Changing an antibody Fv against a DUF1797 family protein

The target is a DUF1797 family protein from Bacillaceae, possibly just one domain of it (residues unprefixed): MNQQEVKNILMNLQNKQYIESDITHTFSENNTAVFSVKYLKNDQTFEVIQIETNSLQRFDNVDSAVHCINNLIAK

The starting Fv (heavy chain H:, light chain L:, each numbered sequentially) is: VH: QVQLQQSGAELVRPGTSVKMSCKAAGYTFTFYYMGWIKQRPGHGLEWIGDINPRTGKTNYNEKFKVKATLTADTSSVTAYMQLSSLTSEDSAIYYCTRILALLNIYWGQGTLVTVSA VL: DIVMTQSPSSLAMSVGQKVTLSCKSSQSLQSPYPSDNNLAWYQQKPGQSPKMLVYFASTRASGVPDRFIGSGSGTDFTLTISSVQAEDLADYFCQQFLQRPPTFGAGTKLELK

Computed backbone of the complex, before any changes:
Amino acid sequence: MNQQEVKNILMNLQNKQYIESDITHTFSENNTAVFSVKYLKNDQTFEVIQIETNSLQRFDNVDSAVHCINNLIAK
Amino acid sequence: QVQLQQSGAELVRPGTSVKMSCKAAGYTFTFYYMGWIKQRPGHGLEWIGDINPRTGKTNYNEKFKVKATLTADTSSVTAYMQLSSLTSEDSAIYYCTRILALLNIYWGQGTLVTVSA
Amino acid sequence: DIVMTQSPSSLAMSVGQKVTLSCKSSQSLQSPYPSDNNLAWYQQKPGQSPKMLVYFASTRASGVPDRFIGSGSGTDFTLTISSVQAEDLADYFCQQFLQRPPTFGAGTKLELK
């Protein structure tokens, strides 16, 4: 998955409107889930979850989140 | 909806062992660590440890490393904690928690353990 | 281990009053990238399990009323309830989630006057 494809996915998360739940997208590699991204509309932040380490990072803009995700994919 | 259903209260004798369960529902079990928290009546909260249900890897608080054993069974979607060599100090409520980055986002209802001679 | 110190240990308030609870850590809870404060607040009503109210010092968890306001940075944090309701009477705990073992404050008991 390239950088523009990742950016398109994250921008789509920002644009969706769900009143009662946050939207999560899970990225997989070799049929194994590697990380998840959630957009918190009220805080205008992305939460990136690394599943293997159970770690969480949050970003207040799409480009920083894309950078984080591209580093996770490249590993 | 995320649910963590813990096993029922235990009344046990000193020197024995107890194994409690935490059945998960409403989320992908392997995406989150399961944590365990001890609370003595009228007192604070202590983290016992956590487990990655996908790999079985555990992390323990040094205070509980000999006392507690954490396991998880992905086929039954259930995490377990066993406490060994029970003493009165082990009488407490024990919670399982679904954790993310050491945050305790969802909590089970708790399992009361009473160690009585 | 990071020591979490809460004050006061208990507090009696009337419905509608503003309450501020204090939590101090023995070392900074600020992470370097992204820079954020790894502090959470929990509410525990009698006979119930704890419920997360706030994480990253100031982000309210889903479904938590706007009257719960987390603030602070580094080592000094507060939870403010802008207008206390009867259902807010509970024990309140802070927790650091910077490192293992995650550690909790001893709690503040909020009672109705």

Every structure and binding effect described here is computed, and nothing has been measured.

1. Q: What happens if the starting design takes H:R54→D, H:L100→K and L:Y33→N together? A: Predicted binding is reduced, and no reliable complex emerges. H:R54 in CDR-H2 has a salt bridge to E52, which aspartate would probably repel. H:L100 in CDR-H3 rests against I49, N54 and L56, a largely nonpolar spot for a lysine, and L:Y33 in CDR-L1 lies against F59. Any of these changes could be responsible. The starting design remains the incumbent.

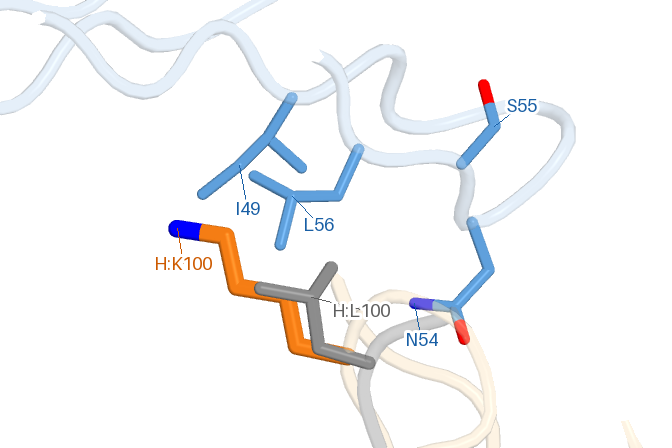
H:L100→K near target I49, N54, S55 and L56, overlaid on the earlier pose, with the old side chain gray, the new one orange and target residues blue. Here and below, any dashes link polar atoms that lie close in one sampled model; only those that persist from model to model count as bonds in the text.

2. Q: How does H:I99→L, which only moves a methyl group in CDR-H3, fare? A: It is predicted to impair binding, leaving the placement uncertain. H:I99 hydrogen-bonds to N54 through its backbone, which leucine shares, so the contacts do not explain the result. Isoleucine's branching may help shape the loop. The incumbent stays.

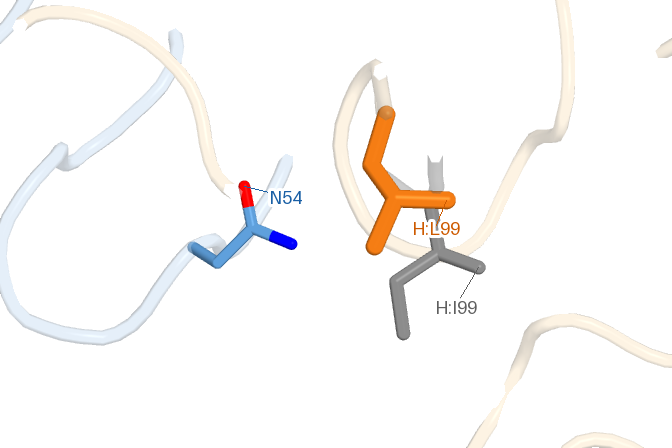
H:I99→L beside target N54.

3. Q: What does L:Y55→R do in the framework just before CDR-L2? A: Predicted binding is improved. The tyrosine leans on E47 and hydrogen-bonds to it, whereas arginine forms a salt bridge with that glutamate. The charge pairing apparently outweighs a close approach to the target's positive R58. This design becomes the incumbent.

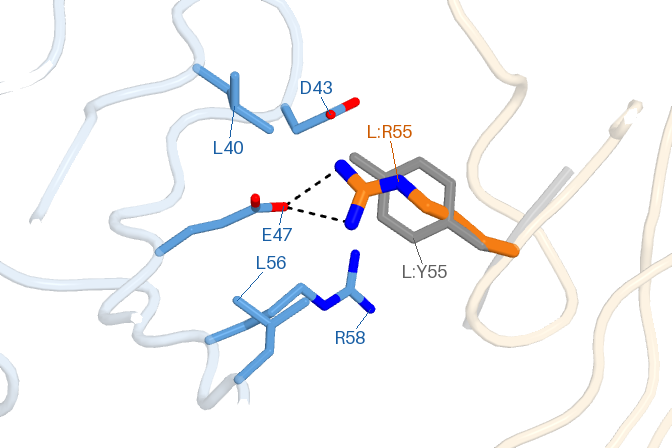
L:Y55→R among target L40, D43, E47, L56 and R58.

4. Q: And L:T59→S, in CDR-L2? A: Predicted binding is essentially unchanged. Threonine hydrogen-bonds to R58, while serine bonds to D43 instead, and L:R55 no longer sits close to R58. Trading one polar partner for another seems to come out even. Design 3 remains the incumbent.

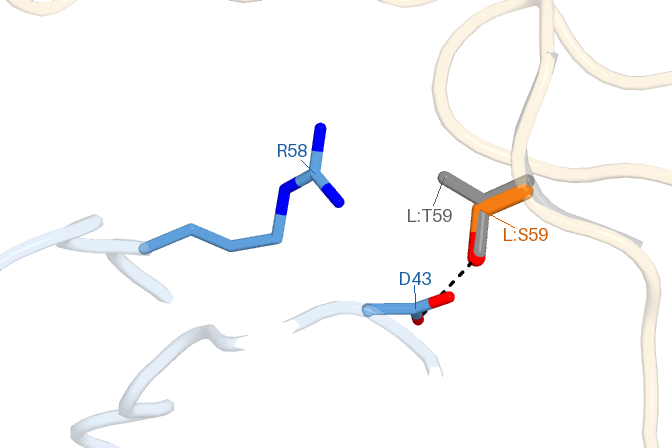
L:T59→S with target D43 and R58.

5. Q: What follows from H:T30→Y and H:Y33→E in CDR-H1, combined with L:T59→N? A: Predicted binding is greatly reduced, with no trustworthy model of the complex. H:T30 only grazes I51, but H:Y33 covers T53 and N54 and hydrogen-bonds to the backbone of E52. Glutamate would remove that ring and bring a negative charge near E52. The bond from L:T59 to R58 is also at risk, so the cause is unresolved. Nothing is kept.

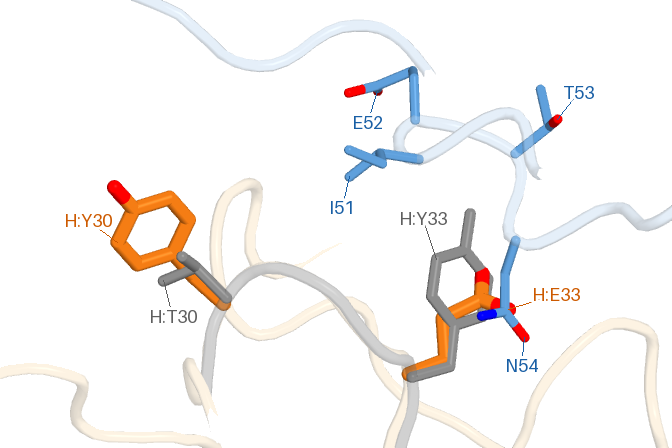
H:Y33→E and H:T30→Y, overlaid on the earlier pose, near target I51, E52, T53 and N54.

6. Q: How does the incumbent respond to H:Y32→S, H:L100→F and L:T59→D? A: The set is predicted to impair binding severely, and the Fv finds no convincing position. H:Y32 merely brushes N54, though it may support CDR-H1. Phenylalanine may be too bulky for leucine's place against I49, N54 and L56. Aspartate could in principle pair with R58, as L:T59 does by a hydrogen bond, but its own effect cannot be read here. Design 3 stays.

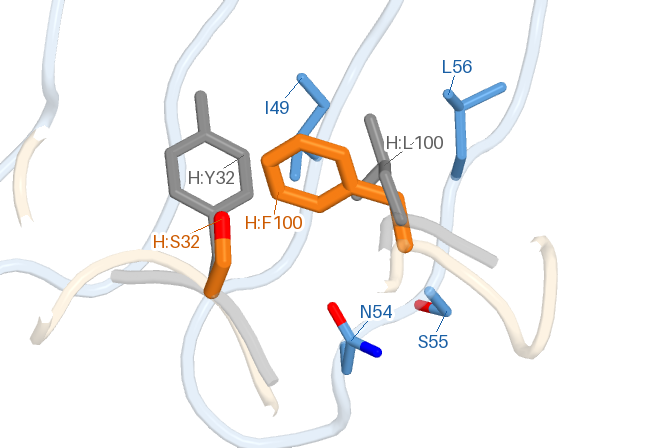
H:L100→F and H:Y32→S by target I49, N54, S55 and L56.

7. Q: What about H:T30→D, H:Y33→F and H:A101→N? A: Together they are predicted to improve binding. In CDR-H3, H:N101 keeps alanine's backbone-to-backbone hydrogen bond with N54, lies along S55 and L56, and adds a hydrogen bond to the L56 backbone. An amide is well suited to the exposed backbone of a strand. H:F33 loses the tyrosine's hydrogen bond but sits against E52, T53 and N54, while H:D30 still only skims I51. H:R54 exchanges its E52 salt bridge for a hydrogen bond to the A33 backbone. No change is isolated, and all three enter the new incumbent.

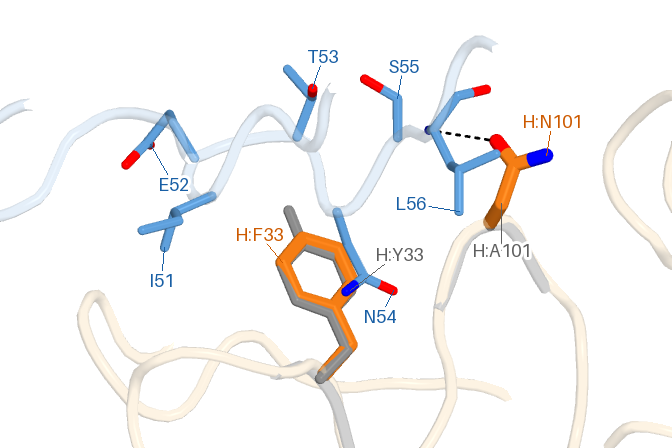
H:Y33→F and H:A101→N along target I51, E52, T53, N54, S55 and L56.

8. Q: Where do H:F33→Y, H:L100→I and L:D36→N lead? A: To a large reduction in predicted binding, without a dependable structure. Tyrosine at H:33 is accommodated in earlier designs, which points suspicion at the other changes. Isoleucine branches closer to the backbone and may fit I49, N54 and L56 less well. Asparagine removes the charge that L:D36, in CDR-L1, uses for its salt bridge with R58. Design 7 remains the incumbent.

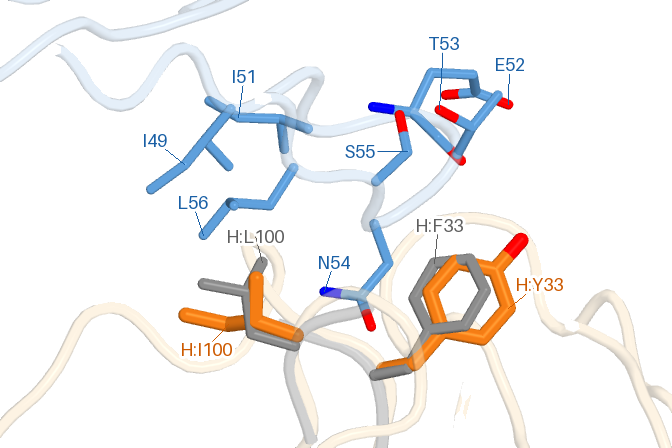
H:F33→Y and H:L100→I, overlaid on the earlier pose, near target I49 and I51 through L56.

9. Q: What is the effect of H:L100→T, H:N101→E and L:P34→E? A: Predicted binding is sharply reduced, and the arrangement of the complex is unclear. Threonine offers I49 and L56 less nonpolar surface. Unlike asparagine, a glutamate side chain cannot donate a hydrogen bond to the target backbone. In CDR-L1, a charged residue replaces the proline resting on F59. Each is a plausible cost, and none is carried forward.

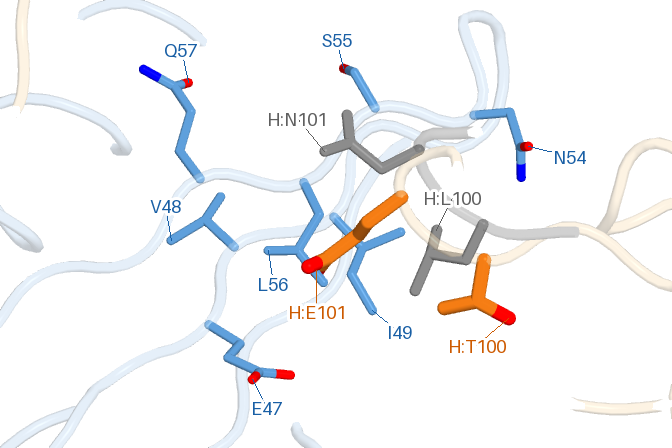
H:N101→E and H:L100→T, overlaid on the earlier pose, near target E47, V48, I49 and N54 through Q57.

10. Q: Suppose the changes are H:F33→N, H:T55→Y and H:N101→A? A: Predicted binding is reduced. H:N33 touches N54 and bonds to it through its backbone, but gives up the ring's contact with E52 and T53. H:A101 keeps the backbone bond with N54 and still touches L56, yet loses S55 and the bond to the L56 backbone. In CDR-H2, H:Y55 reaches E52 where threonine has no lasting contact, and H:N52 gains a bond to the I51 backbone. These gains apparently fall short of the losses, so the incumbent holds.

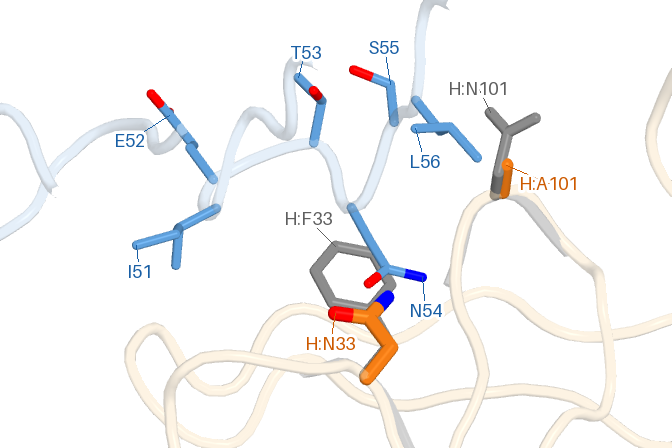
H:N101→A and H:F33→N beside target I51 through L56.

11. Q: How do H:F31→E, H:I105→E and L:T59→S play out? A: This combination is predicted to improve binding. In CDR-H1, H:E31 keeps phenylalanine's contact with I51 but loses A33. H:105 in CDR-H3 makes no persistent target contact as either residue. L:S59, a neutral change in design 4, here retains the hydrogen bond to R58. H:N101 gains a further backbone hydrogen bond to N54, which may help, but the contacts do not show which change matters. This is the new incumbent.

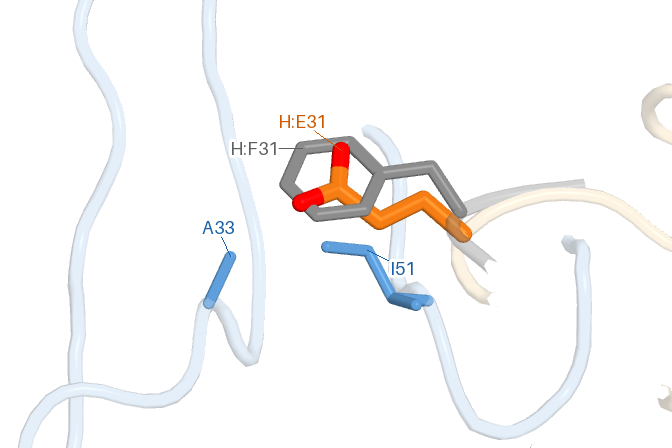
H:F31→E next to target A33 and I51.

12. Q: What does H:L100→V do on its own? A: It is predicted to impair binding. Valine still touches I49 and L56 but no longer reaches N54, and neighboring H:N101 loses contact with S55. As both side chains are nonpolar, the likely explanation is that leucine's length and shape matter. The incumbent keeps its leucine.

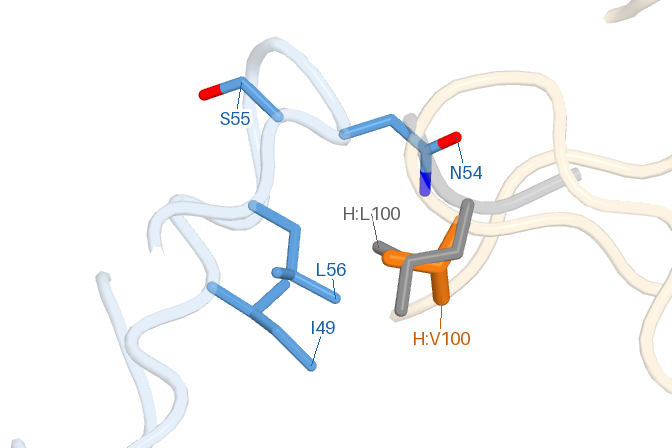
H:L100→V against target I49, N54, S55 and L56.

13. Q: What comes of H:E31→I, H:L100→S and L:D36→E? A: Predicted binding is greatly reduced, and no binding mode is credible. Isoleucine seems a reasonable neighbor for I51, but small, polar serine would leave I49 and L56 poorly covered, consistent with design 12. Glutamate preserves the charge of L:D36, though its extra length may misalign the salt bridge with R58. The effects cannot be separated, and design 11 stays.

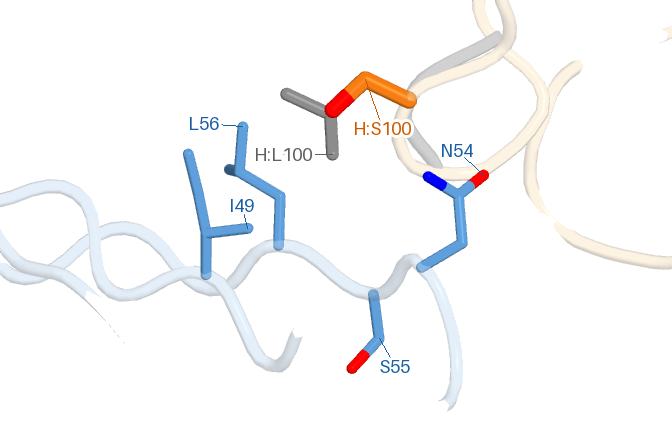
H:L100→S, overlaid on the earlier pose, near target I49, N54, S55 and L56.

14. Q: And if H:L102→Y accompanies L:R55→H and L:S59→G? A: They are predicted to impair binding heavily. Histidine, shorter and mostly uncharged, loses the salt bridge to E47 and only brushes D43 and R58. Glycine has no hydroxyl to bond with R58. In CDR-H3, H:Y102 loses leucine's faint touch on N54, while H:N101 loses S55 and its bond to the L56 backbone. The missing salt bridge probably contributes, given design 3. The incumbent is retained.

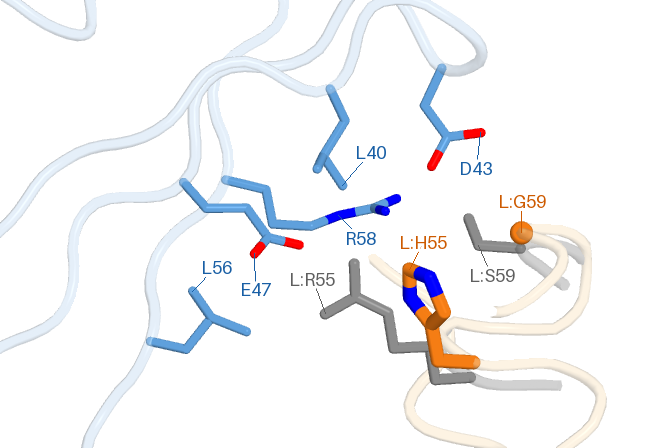
L:R55→H and L:S59→G among target L40, D43, E47, L56 and R58.

15. Q: How does the incumbent fare with H:D30→T, H:F33→N and H:N101→A? A: Predicted binding is reduced by a wide margin. H:30 hardly meets I51 either way. H:N33 touches only N54, leaving E52 and T53, and H:A101 retains just the backbone-to-backbone bond with N54. Design 10 shares these last two changes and also loses ground, suggesting that the ring, the amide or both matter. Design 11 stays.

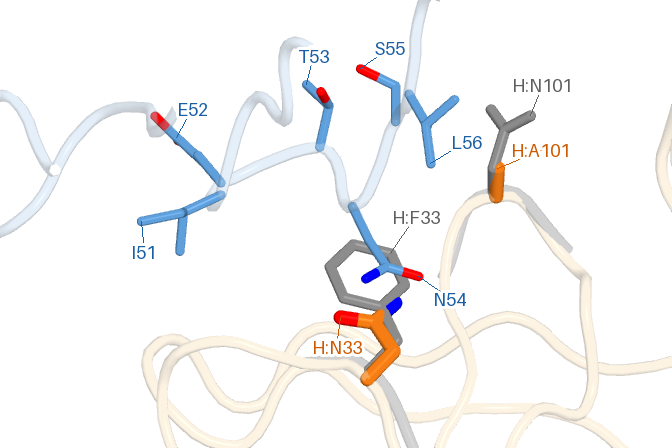
H:N101→A and H:F33→N with target I51 through L56.

16. Q: What results from H:N101→D, L:D36→S and L:F56→Q? A: There is a steep reduction in predicted binding, and the complex cannot be modelled reliably. Aspartate has asparagine's shape but lacks its side-chain donor for the L56 backbone. Serine cannot form the salt bridge with R58, and glutamine removes the CDR-L2 ring lying against L56 and R58. All three could contribute, and the incumbent stands.

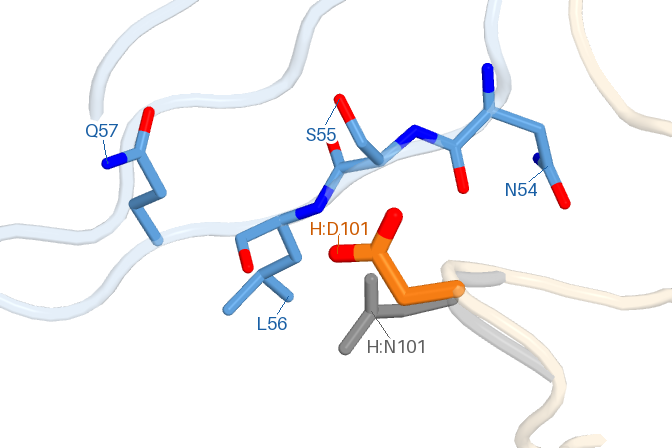
H:N101→D, overlaid on the earlier pose, near target N54, S55, L56 and Q57.

Design 11 is the best overall, carrying H:T30→D, H:F31→E, H:Y33→F, H:A101→N, H:I105→E, L:Y55→R and L:T59→S. Its predicted binding is greatly improved over the start, although confidence in the modelled interface is only moderate.

Its sequence is: VH: QVQLQQSGAELVRPGTSVKMSCKAAGYTFDEYFMGWIKQRPGHGLEWIGDINPRTGKTNYNEKFKVKATLTADTSSVTAYMQLSSLTSEDSAIYYCTRILNLLNEYWGQGTLVTVSA VL: DIVMTQSPSSLAMSVGQKVTLSCKSSQSLQSPYPSDNNLAWYQQKPGQSPKMLVRFASSRASGVPDRFIGSGSGTDFTLTISSVQAEDLADYFCQQFLQRPPTFGAGTKLELK

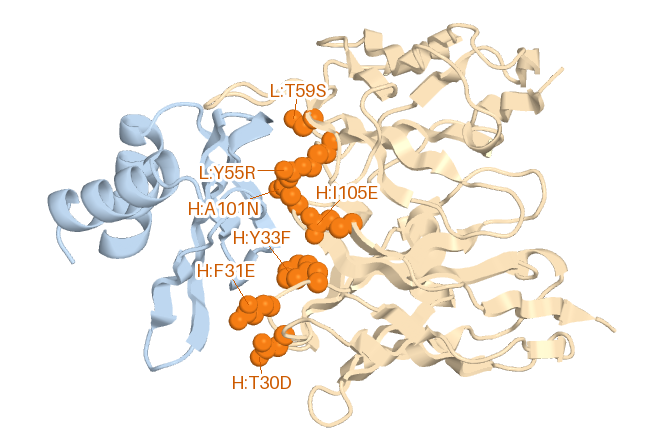
The whole final complex, with the target pale blue, the binder pale orange and side chains that differ from the start as orange spheres.

The predictions favor a binder that follows the target strand from N54 to F59. Single changes give the clearest evidence: isoleucine at H:99, whose backbone bonds to N54; leucine at H:100, against I49, N54 and L56; and arginine at L:55, paired with E47.

With support only from combined changes, they also favor asparagine at H:101 for the strand's backbone and an aromatic ring at H:33 over E52, T53 and N54. Around R58, the preferred arrangement has aspartate at L:36, phenylalanine at L:56 and proline at L:34, which also meets F59. Either serine or threonine can supply a hydroxyl at L:59.

The predictions argue against reshaping H:99 or H:100, even conservatively. More tentatively, they advise avoiding acidic residues at H:33 and H:101 and any change that removes the charged partners of E47 and R58.